The target is 4-hydroxy-4-methyl-2-oxoglutarate aldolase.

Target sequence: MTVSTADLWDERGPELESIALNFGDFGAKDSFSGPARTVRCYQDNALAKSTLSQPSDGAVLIIDGGGSIATALMGDMIAELAVSNGWAGVVINGAVRDRVALSSMGLGIKALASNPRKSAKTGEGELDVTLEIGGATIRPGAMVFADPDGVVVEK

Starting minibinder: GYSLVVGKDVVMVLYRKPGETGMKALKYFELEEPEDVIKAIGYLEKIARIAKKNGLKIENLDEQMNKLINLFKDEKIKELLKDAKEKMKKILQ

Predicted starting complex, target first:
């Protein structure tokens, strides 16, 4: 049984930050947790793809796409890489595509929207940097907890 | 220092400033054709020379190059990659 993020907040709130974004759940798992890895990118998914192509040992990748929903940062092929490499989930400040395929994958997927338009793959971005999204500071290695109510991260 | 990230069909080269945890992406290759592999090798050898000149390392070089070698069945491609790995290691010594 997974502890809800609301209960976690009531118990440990001073140690947590909440990501104040209107996430939807696009994967088969609407509850997931793991240590953070981070990517900052803008309408370019090469770094996210490369990162999810690595074994994770149950990590959660936080992708700060700047809030752009104009292009998708992840579709079914990249999500399959995440599953096969043991990622617990992906939290995307941005959009996804292939939502029917994504909905059956054994992966947690938080994102703002879906958009069929794919992102570029020029390779720009930053890996494992501290992110500032939704009023929360997300440091690489910090534990992430997600469920239908939202996403919280350890300080 | 420099770092490589090798996936199913990709190579990403990253750079980390001293004292920082985060890395900036420098170059990305999708390895669809043998020509792509040759281009990636050329860039990787260039990075090795730059790293040597500046007293920097390429993190996890052996591990990532071995992953890259293992992505291919073509023995000629594997040998090119093995030769590139050894050349990079020699440059960095």
């Amino acid at each position: 049984m997974t502890v809800s993020t609301a209960d976690l907040w009531d118990e440990r709130g001073p140690e947590l930050e909440s990501i104040a974004l209107n996430f939807g759940d696009f994967g088969a798992k609407d509850s997931f947790s793991g240590p953070a890895r981070t990517v900052r990118c803008y309408q370019d998914n090469a770094l996210a793809k490369s990162t999810l192509s690595q074994p994770s040992d149950g990590a959660v990748l936080i992708i700060d796409g700047g809030g752009s929903i104009a292009t998708a940062l992840m579709g079914d092929m990249i999500a399959e890489l995440a599953v096969s490499n043991g990622w617990a989930g992906v939290v995307i400040n941005g959009a996804v595509r292939d939502r029917v395929a994504l909905s059956s994958m054994g992966l947690g997927i938080k994102a703002l929207a879906s958009n069929p338009r794919k992102s570029a793959k020029t390779g720009e971005g930053e890996l494992d940097v501290t992110l500032e999204i939704g009023g929360a500071t997300i440091r690489p290695g910090a534990m992430v907890f997600a469920d239908p109510d939202g996403v919280v991260v350890e300080k | 220092g420099y770092s490589l990230v090798v996936g199913k069909d990709v190579v990403m080269v990253l750079y980390r400033k001293p004292g920082e945890t985060g890395m900036k992406a420098l170059k990305y290759f999708e390895l669809e054709e043998p020509e792509d592999v040759i281009k990636a090798i050329g860039y990787l050898e260039k990075i090795a020379r730059i790293a040597k000149k500046n007293g920097l390392k390429i993190e996890n070089l052996d591990e990532q190059m071995n992953k890259l070698i293992n992505l291919f069945k073509d023995e000629k491609i594997k040998e090119l990659l093995k030769d590139a790995k050894e050349k990079m290691k020699k440059i960095l010594q």

All structures and changes in binding described here are predictions, not measurements.

Binder M23, in a loop, rests against target L127 and shares a backbone hydrogen bond with it. Judge the M23L mutant: does binding drop?

Result: Yes, predicted binding drops sharply. The mutant cannot be placed reliably on the target, so there are no contacts to explain why. The starting sequence remains the working design.

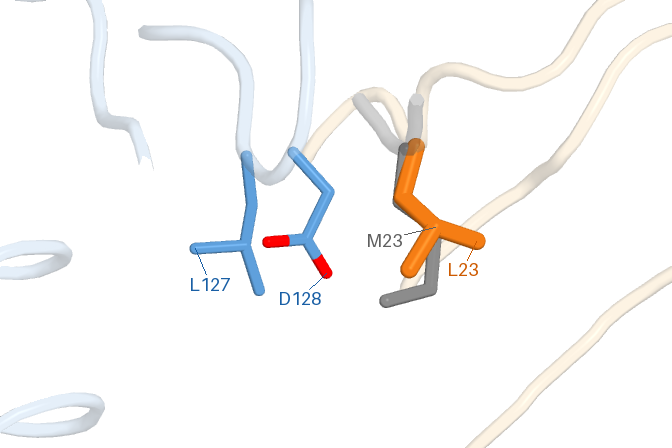
M23L is shown near target L127 and D128, with the old side chain gray, the new one orange and target residues blue. Only one of the repeated predictions is pictured each time, with dashes for its possible hydrogen bonds; the discussion ignores those that don't recur across predictions.

On the binder's second strand, M12 lies against target A46, L47 and S50. Is complex formation favoured or disfavoured by M12D?

Result: Disfavoured, according to the prediction. Aspartate hydrogen-bonds to target S50 but gives up methionine's packing. One polar bond probably cannot repay the cost of putting a charge on this largely nonpolar patch, and M12 stays.

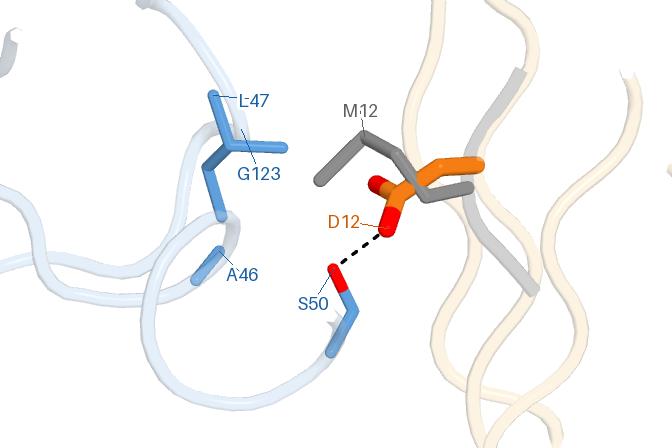
M12D is shown with target A46, L47, S50 and G123.

Back in the loop, binder M23 meets target L127 through both backbone and side chain. How would you describe the impact of M23W on binding?

Result: Negligible, as modelled, so M23 is retained. Tryptophan keeps both contacts, although binder L14 leaves target L127 and binder G22 loses its backbone bond to target D128. Since this large ring fits, bulk alone is unlikely to explain the leucine result.

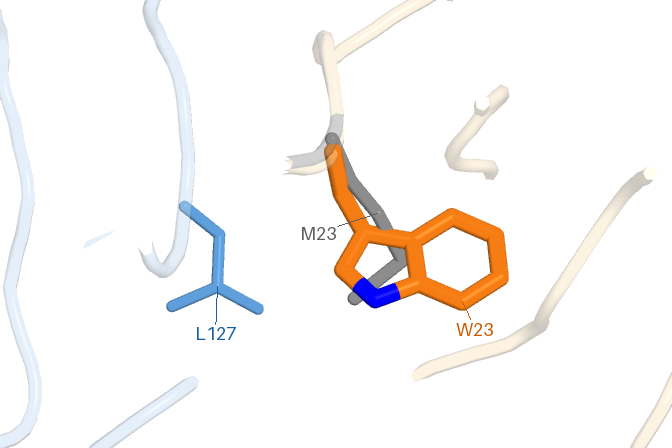
M23W is shown beside target L127.

K67, on the binder's second helix, only grazes target Q54 and P55. Would K67F disrupt binding?

Result: No, it enhances predicted binding, and K67F enters the working design. Phenylalanine settles against target P55, while binder Q64 gains a hydrogen bond to target Q54. An aromatic face probably suits the proline ring better than a flexible, charged lysine does.

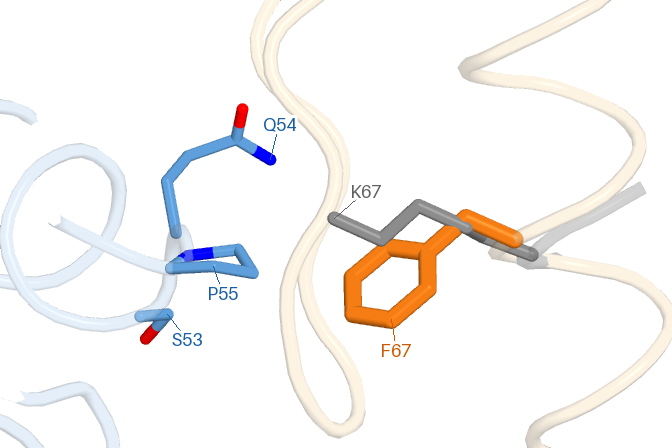
K67F is shown with target S53, Q54 and P55.

Binder V10, on the second strand, touches target K49 and S50. In which direction does V10R shift affinity?

Result: Downward; predicted affinity falls steeply, and the mutation is dropped. Arginine keeps the packing and hydrogen-bonds to target S53, but brings its positive charge close to target K49, which loses its salt bridge with binder E30. Repulsion between like charges is the likely cause.

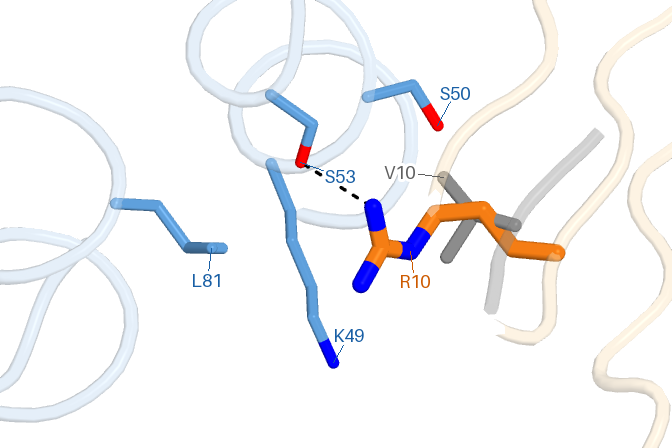
V10R is shown among target K49, S50, S53 and L81.

G7, on the binder's first strand, makes only faint contact with target S53 and Q54. Judge the G7Y mutant: does binding drop?

Result: Yes, computed binding drops a long way, so G7 stays. Tyrosine reaches target S53, but binder V5 parts from target S50, binder V10 from target K49, and the backbone of binder V6 from target Q54. The ring seems to wedge the strands away from the target.

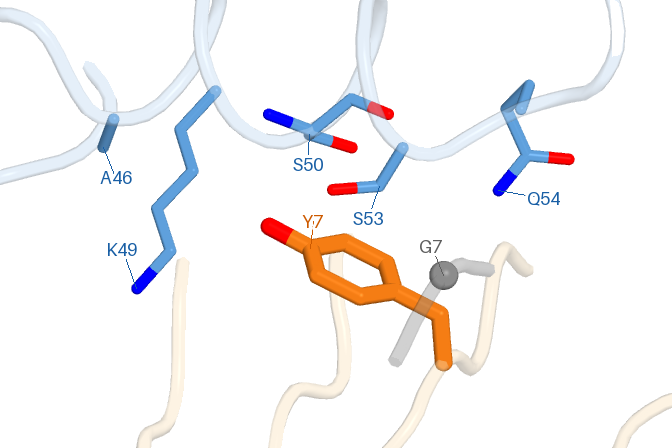
G7Y is shown with target A46, K49, S50, S53 and Q54.

Binder A25, on the third strand, pairs backbone to backbone with target G125. Does A25T favour or disfavour complex formation?

Result: It is predicted to disfavour it and is not kept. Threonine preserves the pairing, touches target G123 and hydrogen-bonds to the backbones of G123 and G125. Other contacts appear too, but binder V10 and E30 lose target K49, and binder M12 loses target A46. The branched side chain may shift the binder into a poorer overall fit.

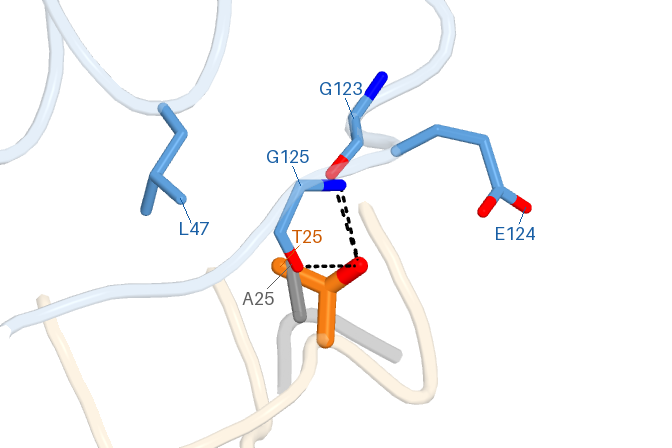
A25T is shown with target L47, G123, E124 and G125.

On the first strand, binder V5 sits against target S50 and Q54. How would you describe the impact of V5I?

Result: Positive for predicted binding, so V5I joins K67F in the working design. Isoleucine touches the same two residues, and its extra carbon plausibly fills the space more snugly.

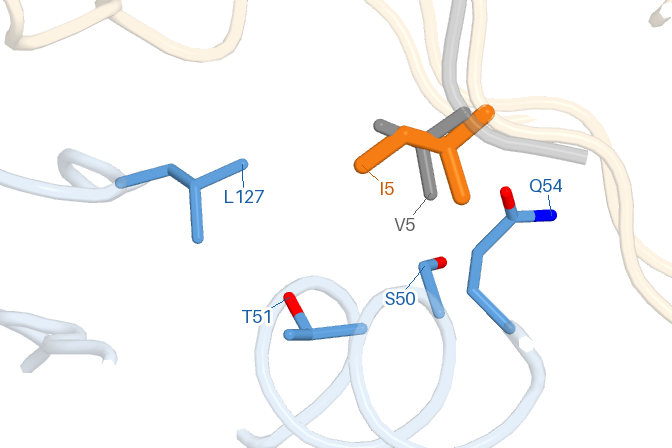
V5I is shown with target S50, T51, Q54 and L127.

Binder V10 lies against target K49 and S50, both in a helix. Would V10L disrupt binding?

Result: No, binding is predicted to improve, and V10L is carried forward. Leucine keeps both partners, while binder M23 stops packing against target L127 and binder Q64 loses its bond to target Q54. A longer, uncharged side chain may cover the hydrocarbon stem of K49 better, without arginine's repulsion.

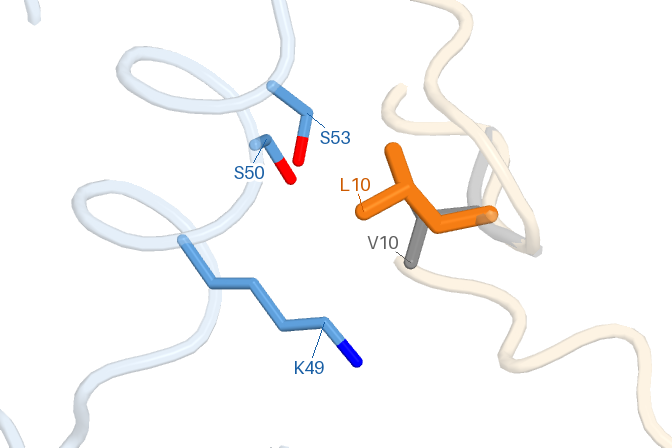
V10L is shown with target K49, S50 and S53.

Binder V6, on the first strand, hydrogen-bonds to target Q54 through its backbone. Which way does V6Y move affinity?

Result: Downward; modelled affinity falls greatly, and V6 stays. The backbone bond survives and some packing appears elsewhere, but binder D9 loses its salt bridge to target K49. That loss may be responsible, though the contacts do not show how tyrosine causes it.

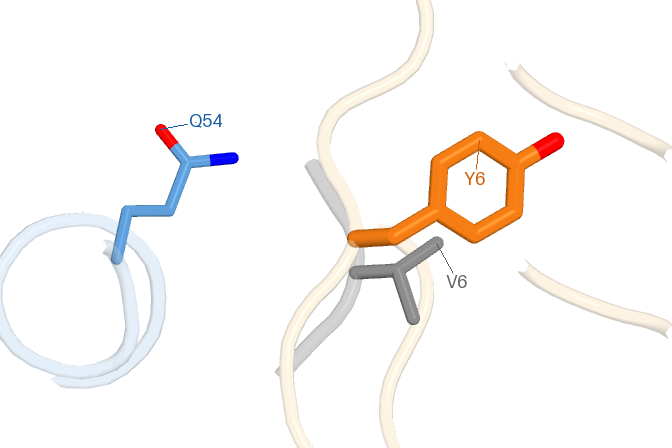
V6Y is shown beside target Q54.

L14, on the binder's second strand, leans on target L127. Judge the L14F mutant: does binding weaken?

Result: Yes, it is predicted to weaken, and L14 remains. Phenylalanine touches target L47 as well as L127, and binder M23 regains its packing against L127. These added contacts do not explain the decline, though the rigid ring may crowd the site.

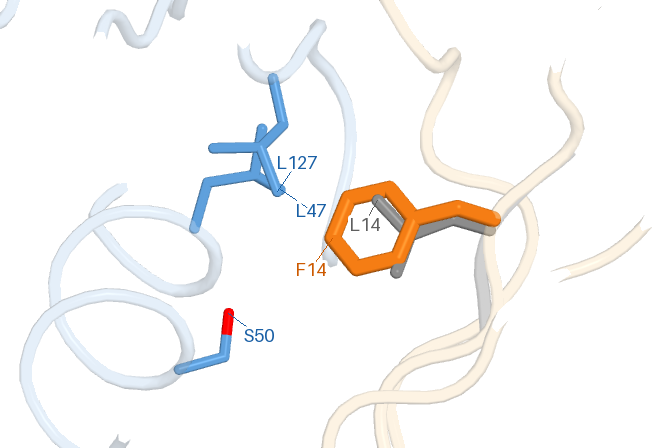
L14F is shown with target L47, S50 and L127.

Binder K24, on the third strand, just brushes target G125 and E126. Is complex formation favoured or disfavoured by K24Q?

Result: Neither; formation looks unaffected in the prediction, and the working design stands. Glutamine brushes the same residues, suggesting that lysine's charge gains little from the nearby target E126.

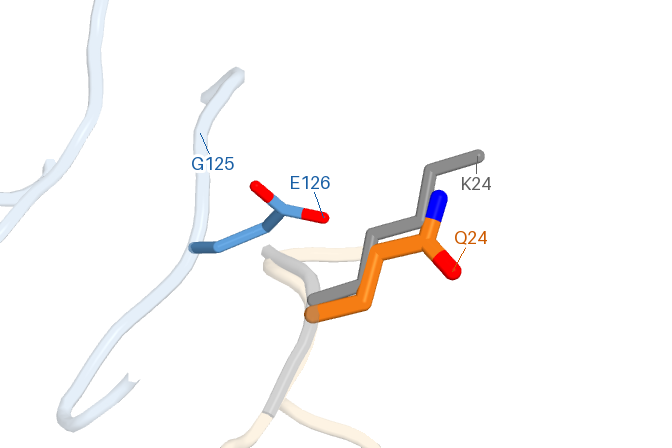
K24Q is shown with target G125 and E126.

In the current working design, binder M23 holds target L127 only by a backbone hydrogen bond. What impact does M23W have in this setting?

Result: Negligible again, by prediction, and it is not adopted. The bond persists, while binder L14 once more loses contact with L127. The backbone probably does most of the work at position 23.

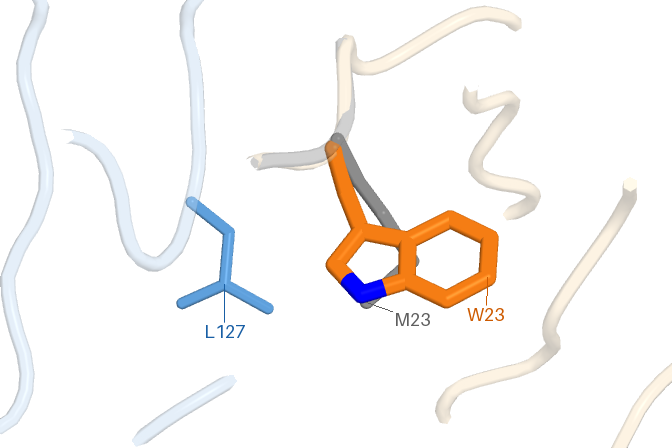
M23W is shown next to target L127.

Binder A25 now nestles against target L47 and E124, besides its backbone bond to target G125. Would A25I disrupt binding?

Result: Yes, predicted binding is severely disrupted, and A25 stays. No dependable bound arrangement emerges, so the new contacts are unknown. Together with A25T, this suggests too little room for a larger side chain that branches close to the backbone.

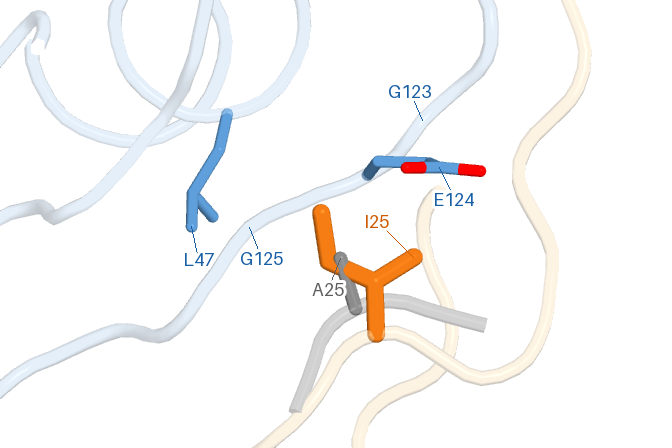
A25I is shown with target L47, G123, E124 and G125.

Q64, on the binder's second helix, now scarcely reaches target Q54. In which direction does Q64E shift affinity?

Result: Neither; computed affinity is about the same, and Q64 is retained. Glutamate finds no lasting partner on the target, so this position is probably peripheral.

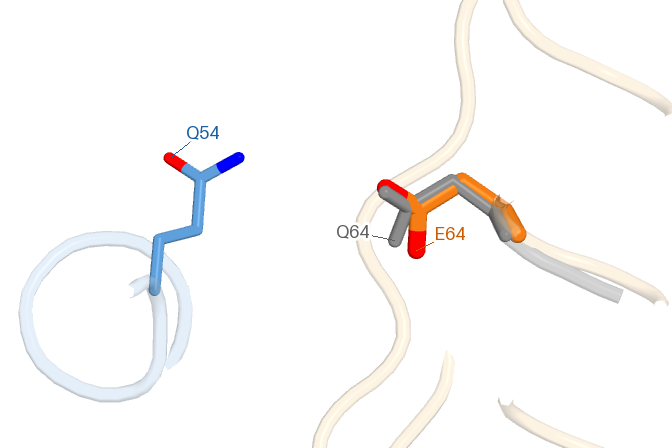
Q64E is shown near target Q54.

Binder D9, in the loop between the first two strands, forms a salt bridge with target K49. Judge the D9W mutant: does binding drop?

Result: Yes, predicted binding drops heavily, so D9 stays. Tryptophan makes no stable contact, and a restored hydrogen bond from binder Q64 to target Q54 does not compensate. As with V6Y, a large decline accompanies the loss of this salt bridge, which points to its importance.

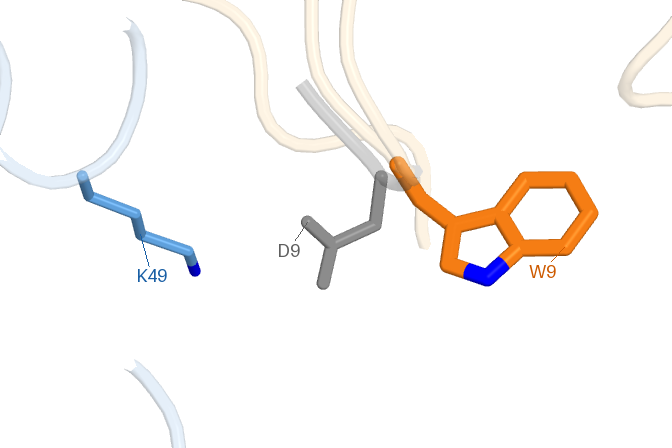
D9W is shown beside target K49.

From the third strand, binder E30 also forms a salt bridge with target K49. Does E30N favour or disfavour the complex?

Result: Neither; the prediction hardly moves, and the working design is unchanged. Asparagine loses the bridge and has no steady hold on the target. The two bridges to K49 therefore seem unequal, with binder D9 perhaps sufficient alone.

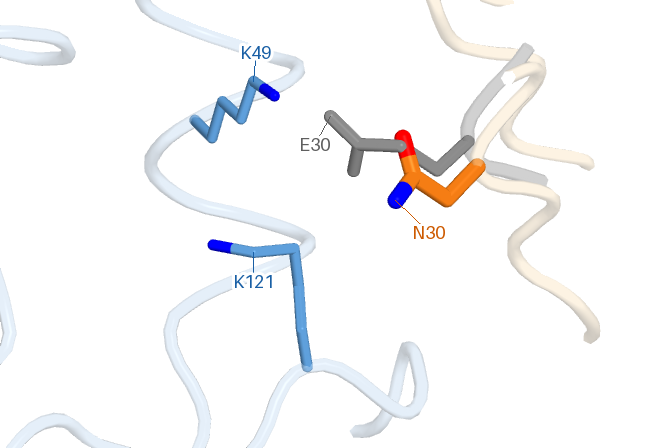
E30N is shown with target K49 and K121.

Y43, on the binder's first helix, has no persistent contact with the target. How would you describe the impact of Y43F?

Result: Negligible, as computed, and Y43 remains. Phenylalanine makes no lasting contact either, so removing the hydroxyl group presumably leaves the interface alone.

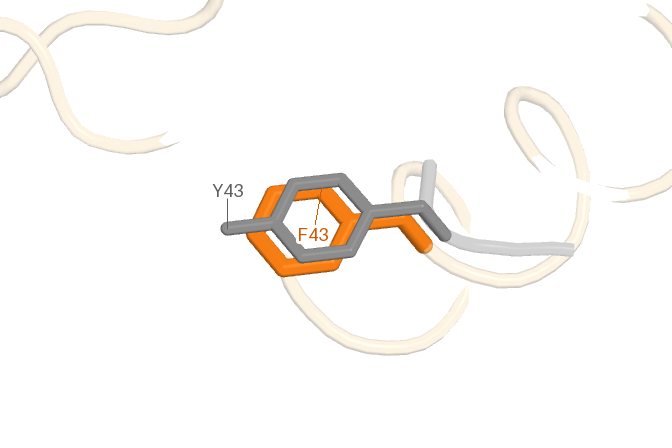
Y43F is shown with no target residue close enough to draw.

The best design overall carries V5I, V10L and K67F. It is predicted to bind far better than the starting design, and its interface is modelled with confidence.

Final sequence: GYSLIVGKDLVMVLYRKPGETGMKALKYFELEEPEDVIKAIGYLEKIARIAKKNGLKIENLDEQMNFLINLFKDEKIKELLKDAKEKMKKILQ

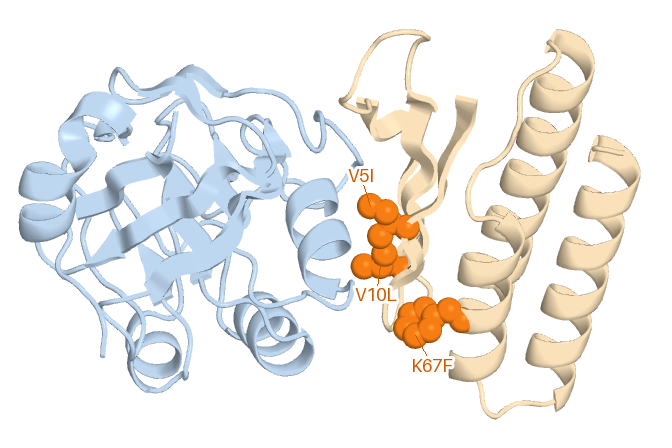
The whole final complex is shown with the target pale blue, the binder pale orange and the side chains that differ from the start as orange spheres.

Against this target, the predictions favour medium-sized nonpolar side chains along the stretch from target A46 to Q54: isoleucine at binder position 5, leucine at 10 and methionine at 12. They also favour aspartate at binder position 9 to pair with target K49, whereas the bridge from binder E30 looks dispensable. Phenylalanine helps at binder position 67, although its contact with target P55 is not among the final design's main ones.

Backbone hydrogen bonds complete the interface, joining binder V6, M23 and A25 to target Q54, L127 and G125 respectively. Side chains still matter there: the predictions prefer valine to tyrosine at 6, methionine or tryptophan to leucine at 23, and a small alanine at 25. Elsewhere on the binder, they argue against a positive charge at 10, a negative charge at 12, and aromatic rings in place of G7, D9 or L14.